# Side-chain changes in a minibinder against a phage head completion protein

The target was a phage head completion protein from Butyricimonas.

Target sequence: MGKINIGAFTDRITFLKAINSKGEMAQLHKQYVVLTTVFADVQVLPTNESIVEGNLIALEKIHVVTYTLPGVNTSCIIRWGSYDYNVSCIVHDKTRPFMELDAIKMLKDER

The starting binder, 69 residues long: SDLDGLSDEEIHERVEDDEDLVLKAFRAGDYAAVRRRAAEMEERYPEAEVVKRQLDIVRIILAEAARLQ

This is the structural model for those sequences.
């Protein structure tokens, strides 16, 4: 039951959507296009450690509250500051045009 | 119009700046400024894809300001 407070939307974030390049040799070359830039309430959450490619790493997670926006889904990424975050889940408010998202920091070499 | 001769990128930057000002007025509790700035944006910008999301956001801010008065 978090109250949505537009006054707390002090962080500028950018949503990006992946473009698939189906005609290229099945390479894992992703391109991203900007969907929109909006103000949001961004909170950095305590992270759990995870194993990625045999290495133990700390996964930084953010919780984002902002407006419900067309075209935003879990295949999007969020650019905030120097880092990109993969959207992992989205919850829309039942009655008001707001949403909450969790996103997990992408590894630096994959940006 | 102010927008004559501007690229889509320039128009998008301007609508983002205007949205920022509306949000700042909202944060200050200046709901008259929210209404005024939102009305100015509705007049200035056409219903075009390059500005649509920012106009939709401003309409949300305006509705919230009306609810809080």
């Amino acid at each position: 039951m978090g109250k949505i407070n537009i006054g707390a939307f002090t962080d500028r974030i950018t949503f990006l959507k992946a473009i698939n390049s189906k005609g290229e040799m099945a390479q894992l070359h992703k391109q991203y296009v900007v969907l929109t830039t909006v103000f949001a309430d961004v909170q950095v959450l305590p992270t759990n450690e995870s194993i990625v490619e045999g290495n133990l790493i700390a996964l930084e997670k953010i919780h984002v509250v902002t407006y419900t926006l067309p075209g935003v889904n879990t295949s999007c990424i969020i650019r905030w500051g120097s880092y990109d975050y993969n959207v992992s889940c989205i919850v829309h408010d039942k009655t008001r045009p707001f949403m909450e998202l969790d996103a997990i920091k992408m590894l630096k070499d994959e940006r | 119009s102010d927008l004559d001769g501007l690229s889509d990128e320039e128009i998008h930057e301007r609508v983002e700046d205007d949205e920022d000002l509306v949000l700042k007025a909202f944060r200050a509790g200046d709901y008259a400024a929210v209404r005024r700035r939102a009305a100015e944006m509705e007049e200035r910008y056409p219903e075009a894809e390059v500005v649509k999301r920012q106009l939709d956001i401003v309409r949300i801010i305006l509705a919230e300001a009306a609810r809080l008065q």

The target site combined a helical segment (Ile6, Gly7), strands (including Thr10, Arg12, Thr36 through Phe39, Tyr67 and Phe98) and loops (including Arg96 and Pro97). The binder faced it with helices 1 and 3.

All structures and binding outcomes here were computed, not measured. Each candidate was compared with the reference, the best design up to that point, and its changes were kept only if it became the new reference.

## Phe26 to Leu and Ile57 to Trp

Binder Phe26, in helix 1, lay against target Ile6 and Gly7, while Ile57, in helix 3, met target Val38 and Tyr67. The binder bearing Leu26 and Trp57 was predicted to stick far worse than the reference. It could not be placed reliably; lost packing or crowding by tryptophan might have been responsible.

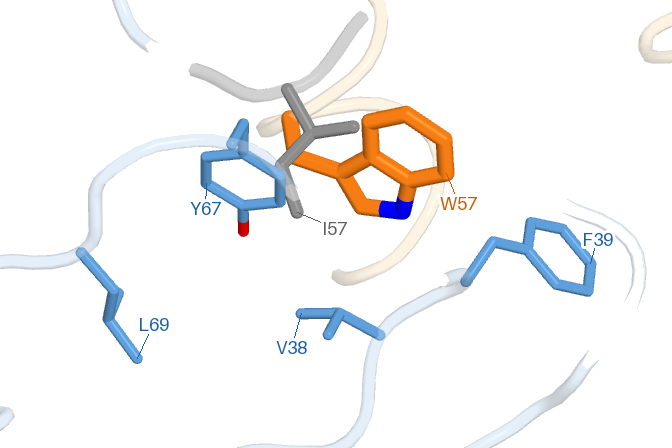
Ile57 to Trp (old side chain gray, new orange), with target Val38, Phe39, Tyr67 and Leu69 in blue. Here and below, any dashes link polar atoms that lie close in one sampled model; the discussion ignores those that don't recur across predictions.

## Arg27 to Lys and Arg67 to Lys

Binder Arg27 rested on target Gly7 and Thr10, and binder Arg67 sat near the like charge of target Arg96. The double-lysine variant's modelled binding fell far short of the reference, with no dependable pose. Both charges were preserved, so arginine's shape or hydrogen bonding may have mattered.

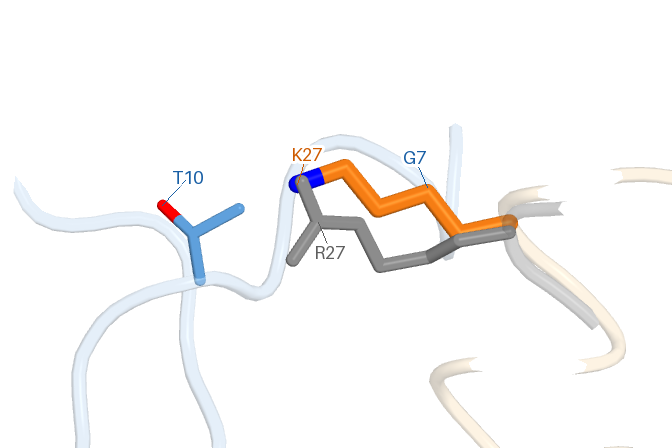
Arg27 to Lys, beside target Gly7 and Thr10.

## Arg67 to Tyr

This change removed the binder's positive charge near target Arg96. For Tyr67, the model expected binding to fall. Relieving repulsion might have been expected to help, and the uncertain structure left the loss unexplained.

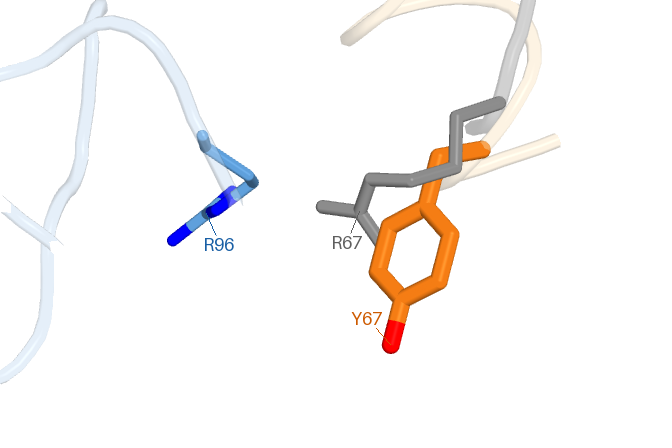
Arg67 to Tyr, near target Arg96.

## Leu23 to Ile

Binder Leu23, in helix 1, packed against target Phe39. All told, the Ile23 variant was predicted to bind more weakly. No reliable pose emerged, but branching next to the backbone may have suited this helical position poorly.

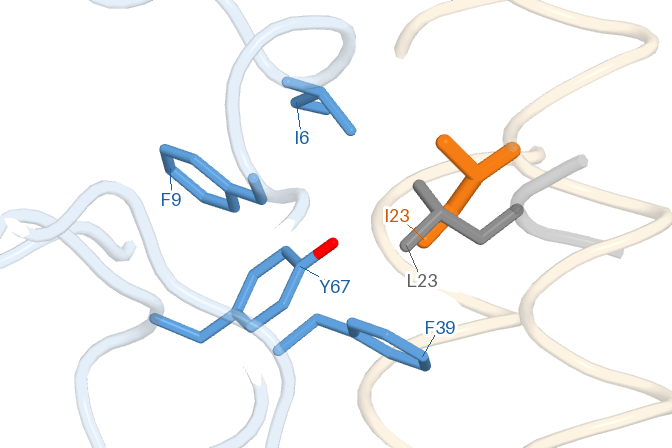
Leu23 to Ile, with target Ile6, Phe9, Phe39 and Tyr67.

## Glu19 to Leu

Binder Glu19 only grazed target Thr37. For the binder carrying Leu19, predicted association was strongly disfavored relative to the reference. Its placement was uncertain, and so faint an original contact did not explain the drop.

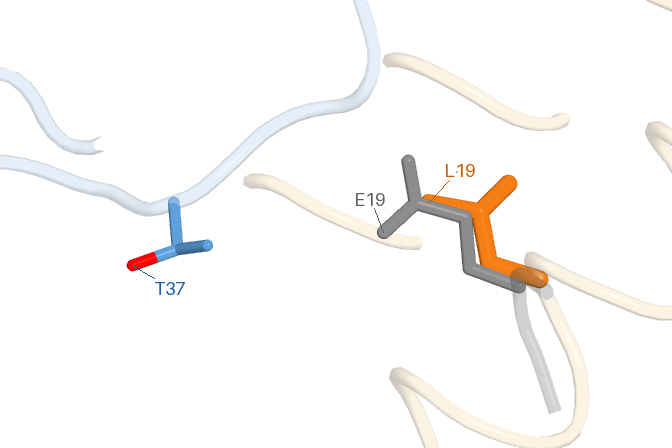
Glu19 to Leu, near target Thr37.

## Arg53 to Ile and Ile57 to Val

Binder Arg53 lay against target Thr36 and hydrogen-bonded to the target's Pro70 backbone; binder Ile57 touched target Val38 and Tyr67. The binder bearing Ile53 and Val57 was predicted to stick better, and became the reference. Ile53 kept the Thr36 contact and Val57 kept Tyr67. Compact nonpolar side chains may have suited these strands, though neither change was tested alone.

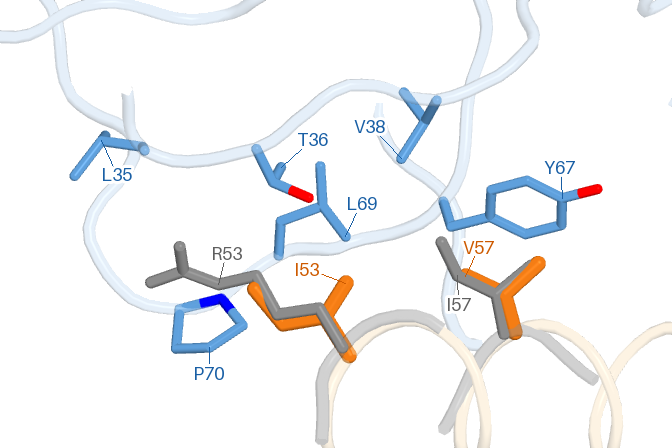
Arg53 to Ile and Ile57 to Val, with target Thr36, Val38, Tyr67 and Pro70.

## Arg27 to Met and Ile60 to Tyr

Binder Arg27 touched target Gly7 and Thr10 and now hydrogen-bonded to the target's Phe9 backbone. Binder Ile60 nestled among target Tyr67, Pro97 and Phe98. This variant's computed binding greatly underperformed the reference, without a trustworthy pose. Methionine could not have supplied that hydrogen bond, and tyrosine may have been too bulky.

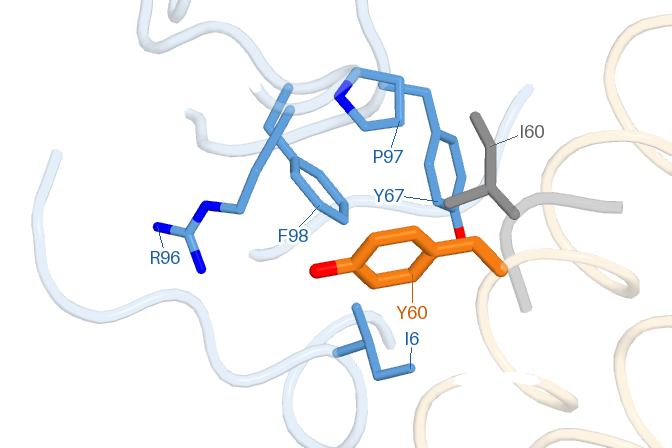
Ile60 to Tyr, with target Tyr67, Pro97 and Phe98.

## Asp20 to Glu

Binder Asp20, in helix 1, leaned on target Phe39. For Glu20, the model expected binding to rise, and the change was carried forward. Glutamate kept that contact and added a salt bridge to target Arg12, probably because its extra methylene brought the charge within reach.

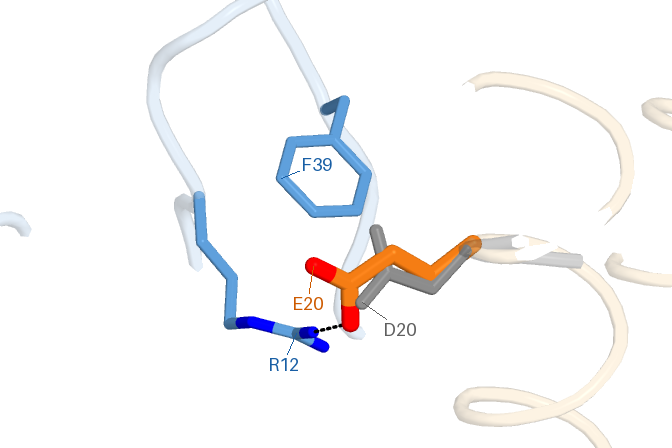
Asp20 to Glu, with target Arg12 and Phe39.

## Glu20 to Gln and Leu23 to Val

Both binder residues touched target Phe39, and Glu20 also paired with target Arg12. All told, this variant was predicted to bind far more weakly. Both replacements still reached Phe39, but the salt bridge was gone. The lost charge, valine's shorter branched shape, or both could have contributed.

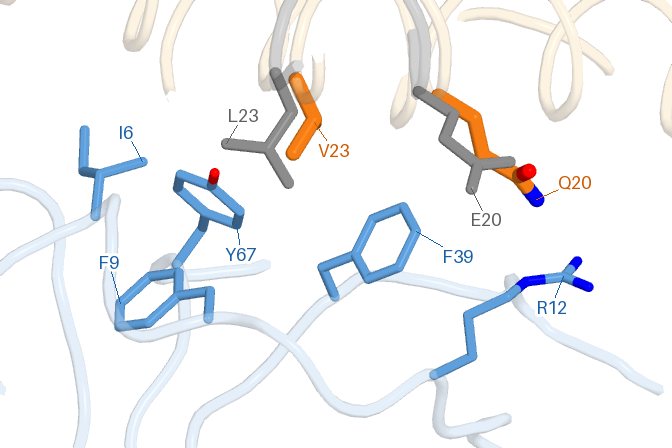
Leu23 to Val and Glu20 to Gln, with target Arg12 and Phe39.

## Glu19 to Tyr and Arg67 to Ser

Binder Glu19 brushed target Thr37 and Tyr67, while binder Arg67 remained near target Arg96. With Tyr19 and Ser67, modelled association was disfavored. Tyr19 packed against target Val38 and Phe39 and hydrogen-bonded to the latter's backbone; Ser67 made no lasting contact. The added contacts did not account for the decline.

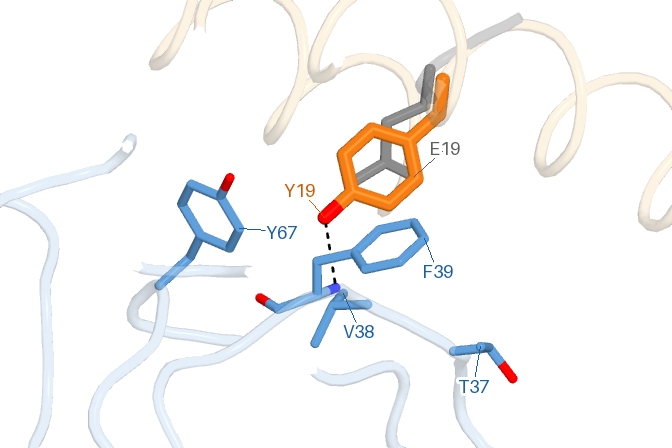
Glu19 to Tyr, with target Thr37, Val38, Phe39 and Tyr67.

## Val57 to His

Binder Val57 rested on target Tyr67. The binder bearing His57 was predicted to stick better and became the reference. Histidine reached both Val38 and Tyr67 on the target, suggesting that its flat ring filled the space better.

Elsewhere, binder Asp17, Glu19 and Phe26 gained contacts with target Arg12, Phe39 and Gly7, respectively, while binder Arg27 and Gln54 lost hydrogen bonds. The benefit may therefore have involved a wider adjustment.

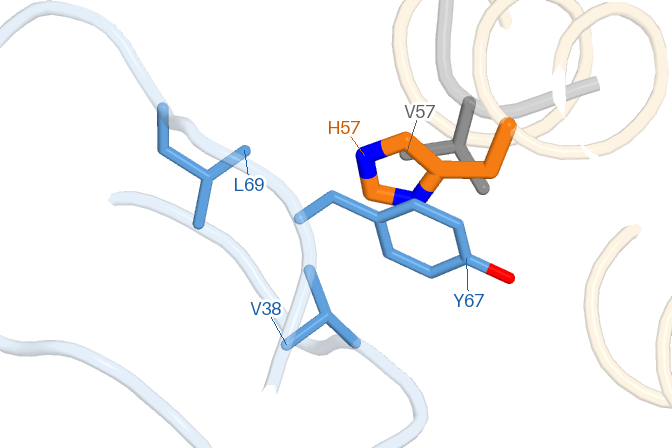
Val57 to His, with target Val38, Tyr67 and Leu69.

## Glu19 to Trp and Glu64 to Asp

Binder Glu19 now lay against target Phe39; binder Glu64 touched target Ile6 and formed a salt bridge with target Arg96. This variant's predicted binding fell far below the reference. No pose was dependable, leaving tryptophan's bulk and aspartate's shorter reach as possible causes.

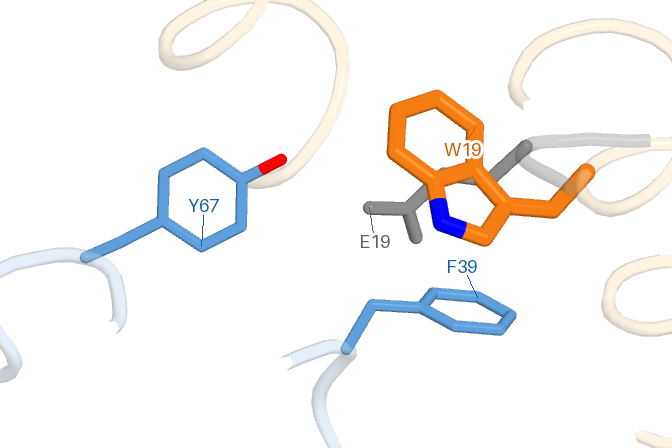
Glu19 to Trp, overlaid on the earlier design's pose, with target Phe39 and Tyr67.

## Gln54 to Pro

Binder Gln54 hydrogen-bonded to the backbone of target Thr37. For Pro54, the model expected binding to hold, and the reference stayed. Proline made no persistent contact, suggesting that this bond contributed little.

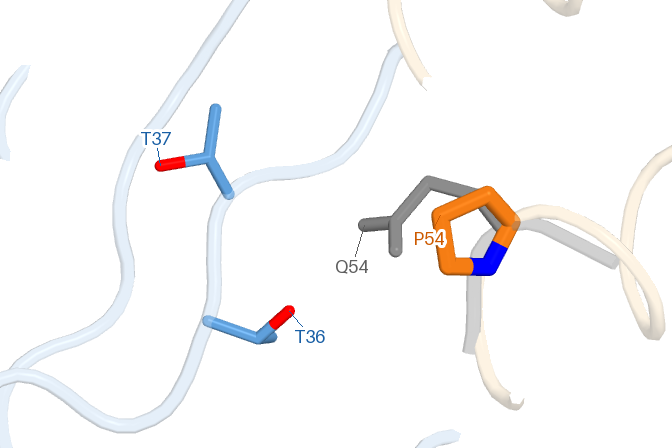
Gln54 to Pro, near target Thr36 and Thr37.

## Arg27 to Asn and Glu64 to Ile

Binder Arg27 touched target Thr10 and hydrogen-bonded to the target's Gly7 backbone, while binder Glu64 engaged target Ile6 and Arg96. Overall, this variant was predicted to bind far more weakly. Its placement was unreliable, but shortening one side chain and neutralizing both may have loosened the interface.

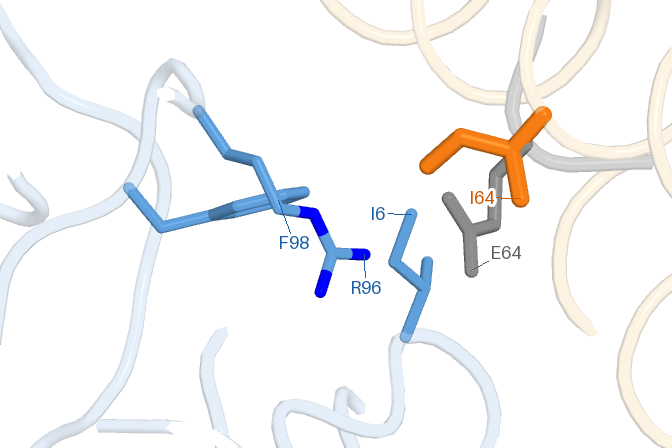
Glu64 to Ile, overlaid on the earlier design's pose, with target Ile6, Arg96 and Phe98.

## Glu16 to Leu and Asp56 to Arg

Binder Glu16 formed a salt bridge with target Arg12 and touched target Thr37; binder Asp56 had no stable partner. With Leu16 and Arg56, predicted association was favored, and both were carried forward.

Leu16 kept the Thr37 contact, while Arg56 skimmed target Thr68. Binder Glu13 picked up a salt bridge to Arg12, and binder Gln54 regained a hydrogen bond to target Thr36. Leucine may have improved packing while another acid took over the charge pairing, but the two changes were not separated.

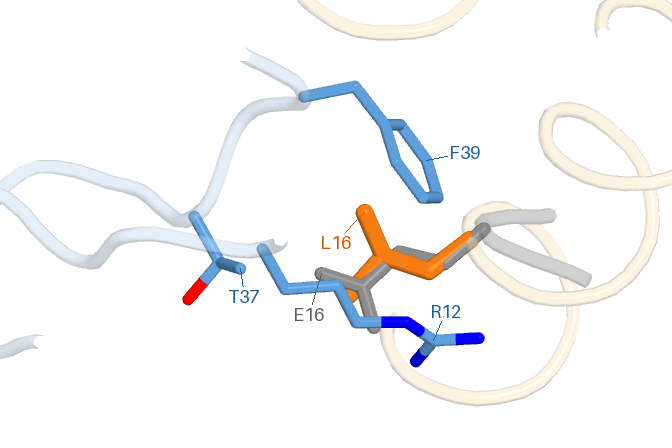
Glu16 to Leu, with target Arg12, Thr37 and Phe39.

## Arg56 to Ile

Binder Arg56 made only glancing contact with target Thr68. The Ile56 variant's computed binding paralleled the reference, which was retained. Isoleucine found no steady partner, consistent with a peripheral position.

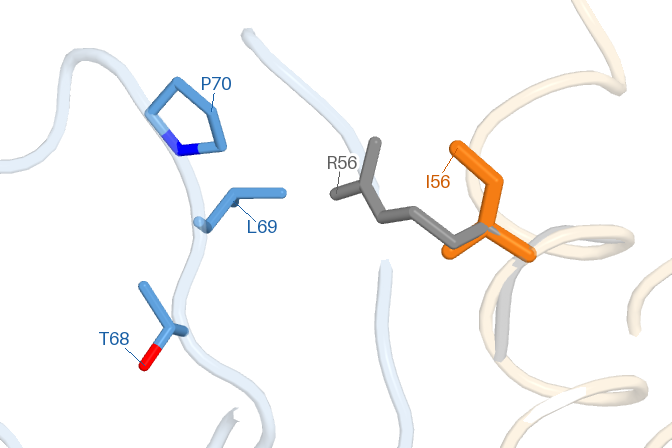
Arg56 to Ile, near target Thr68, Leu69 and Pro70.

## Glu20 to Gln and Arg56 to Glu

Binder Glu20 engaged target Arg12 and Phe39, while binder Arg56 grazed target Thr68. The binder bearing Gln20 and Glu56 was predicted to stick about as well as the reference. Gln20 kept Phe39 and hydrogen-bonded to Arg12, perhaps replacing the salt bridge; Glu56 made no lasting contact. This cast suspicion on Val23 in the earlier Gln20 candidate, although the backgrounds differed.

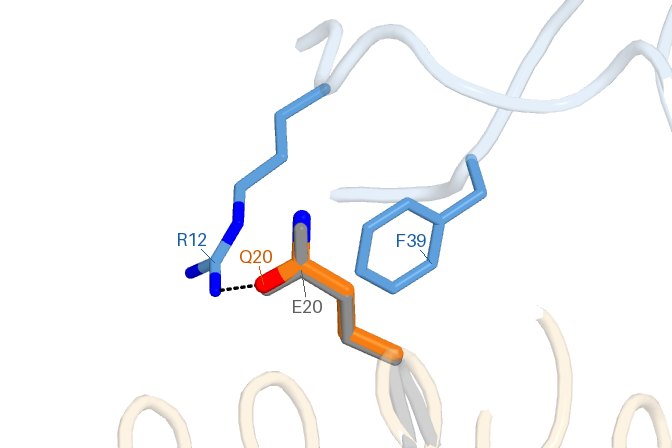
Glu20 to Gln, with target Arg12 and Phe39.

## Glu20 to His and Glu64 to Arg

These binder glutamates paired with target Arg12 and Arg96, respectively. For His20 with Arg64, the model expected binding to hold. Both salt bridges disappeared, as did binder Asp17's, but packing against target Phe39 and Ile6 remained. Arg64 hydrogen-bonded to the target's Ile4 backbone, and binder Leu23 gained target Ile6 and Phe9, possibly compensating.

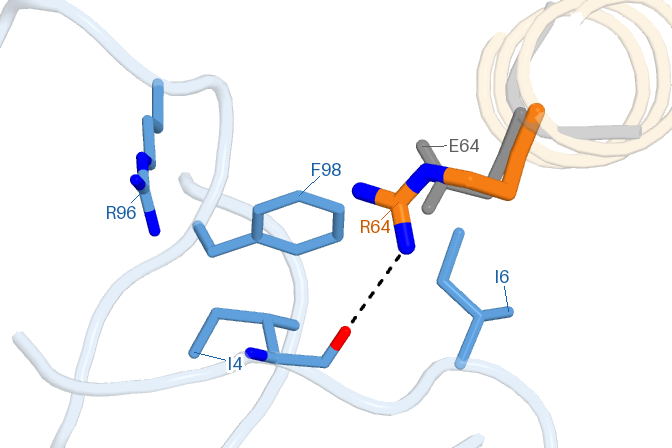
Glu64 to Arg, with target Ile4, Ile6, Arg96 and Phe98.

## Phe26 to Met and Ile53 to Phe

Binder Phe26 covered target Ile6 and Gly7, and binder Ile53 touched target Thr36. All told, this variant was predicted to bind about as strongly as the reference. Met26 lost steady contact, whereas Phe53 spread across target Thr36, Leu69 and Pro70, and binder Leu23 reached target Ile6. Gains and losses may have cancelled.

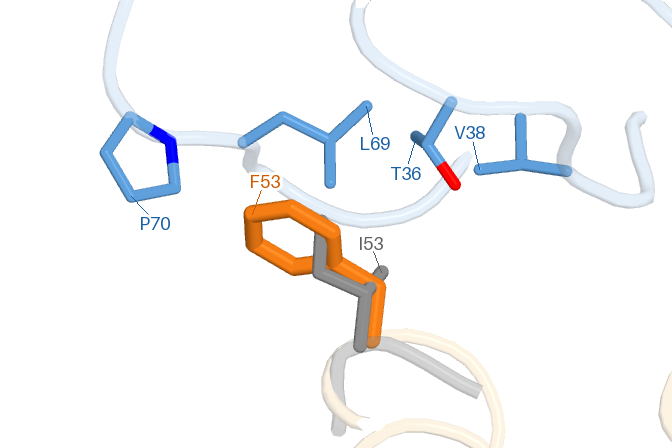
Ile53 to Phe, with target Thr36, Val38, Leu69 and Pro70.

## The final design and the target's preferences

The best design was the candidate that introduced Leu16 and Arg56, which also carried Glu20, Ile53 and His57. It was predicted to bind far better than the start, with a confidently modelled interface.

Final sequence: SDLDGLSDEEIHERVLDDEELVLKAFRAGDYAAVRRRAAEMEERYPEAEVVKIQLRHVRIILAEAARLQ

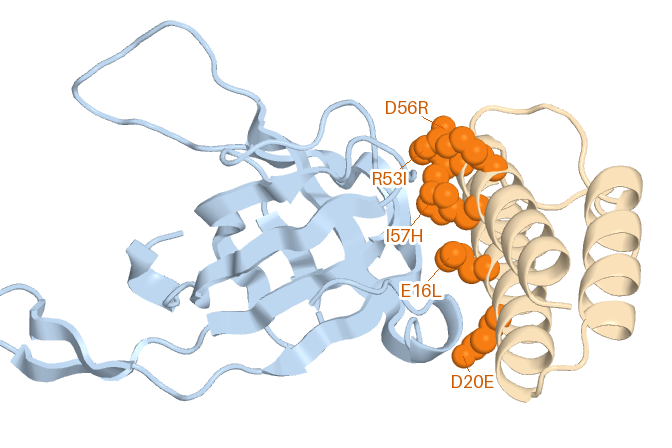
The final complex, with the target pale blue, the binder pale orange and side chains that differ from the start as orange spheres.

On binder helix 1, the predictions favored acids at positions 13, 17 and 20 around target Arg12, with glutamate preferred over aspartate at 20, although glutamine and histidine were tolerated there in some combinations. Binder Leu16 covered target Thr37, binder Glu19 and Leu23 met target Phe39, and binder Phe26 and Arg27 lay along target Ile6, Gly7 and Thr10.

On helix 3, they favored a nonpolar residue at 53 against target Thr36, histidine at 57 against target Val38 and Tyr67, and isoleucine at 60 among target Tyr67, Pro97 and Phe98. A long charged side chain suited position 64, beside target Ile6, while positions 54 and 56 were permissive.

The predictions argued against Ile23, Leu19 and Tyr67 in the binder individually. Every candidate that replaced binder Arg27, or introduced Val23, Trp57, Tyr60, Asp64, Ile64 or an aromatic residue at 19, also fared worse, but those changes came in pairs, so the blame remained uncertain.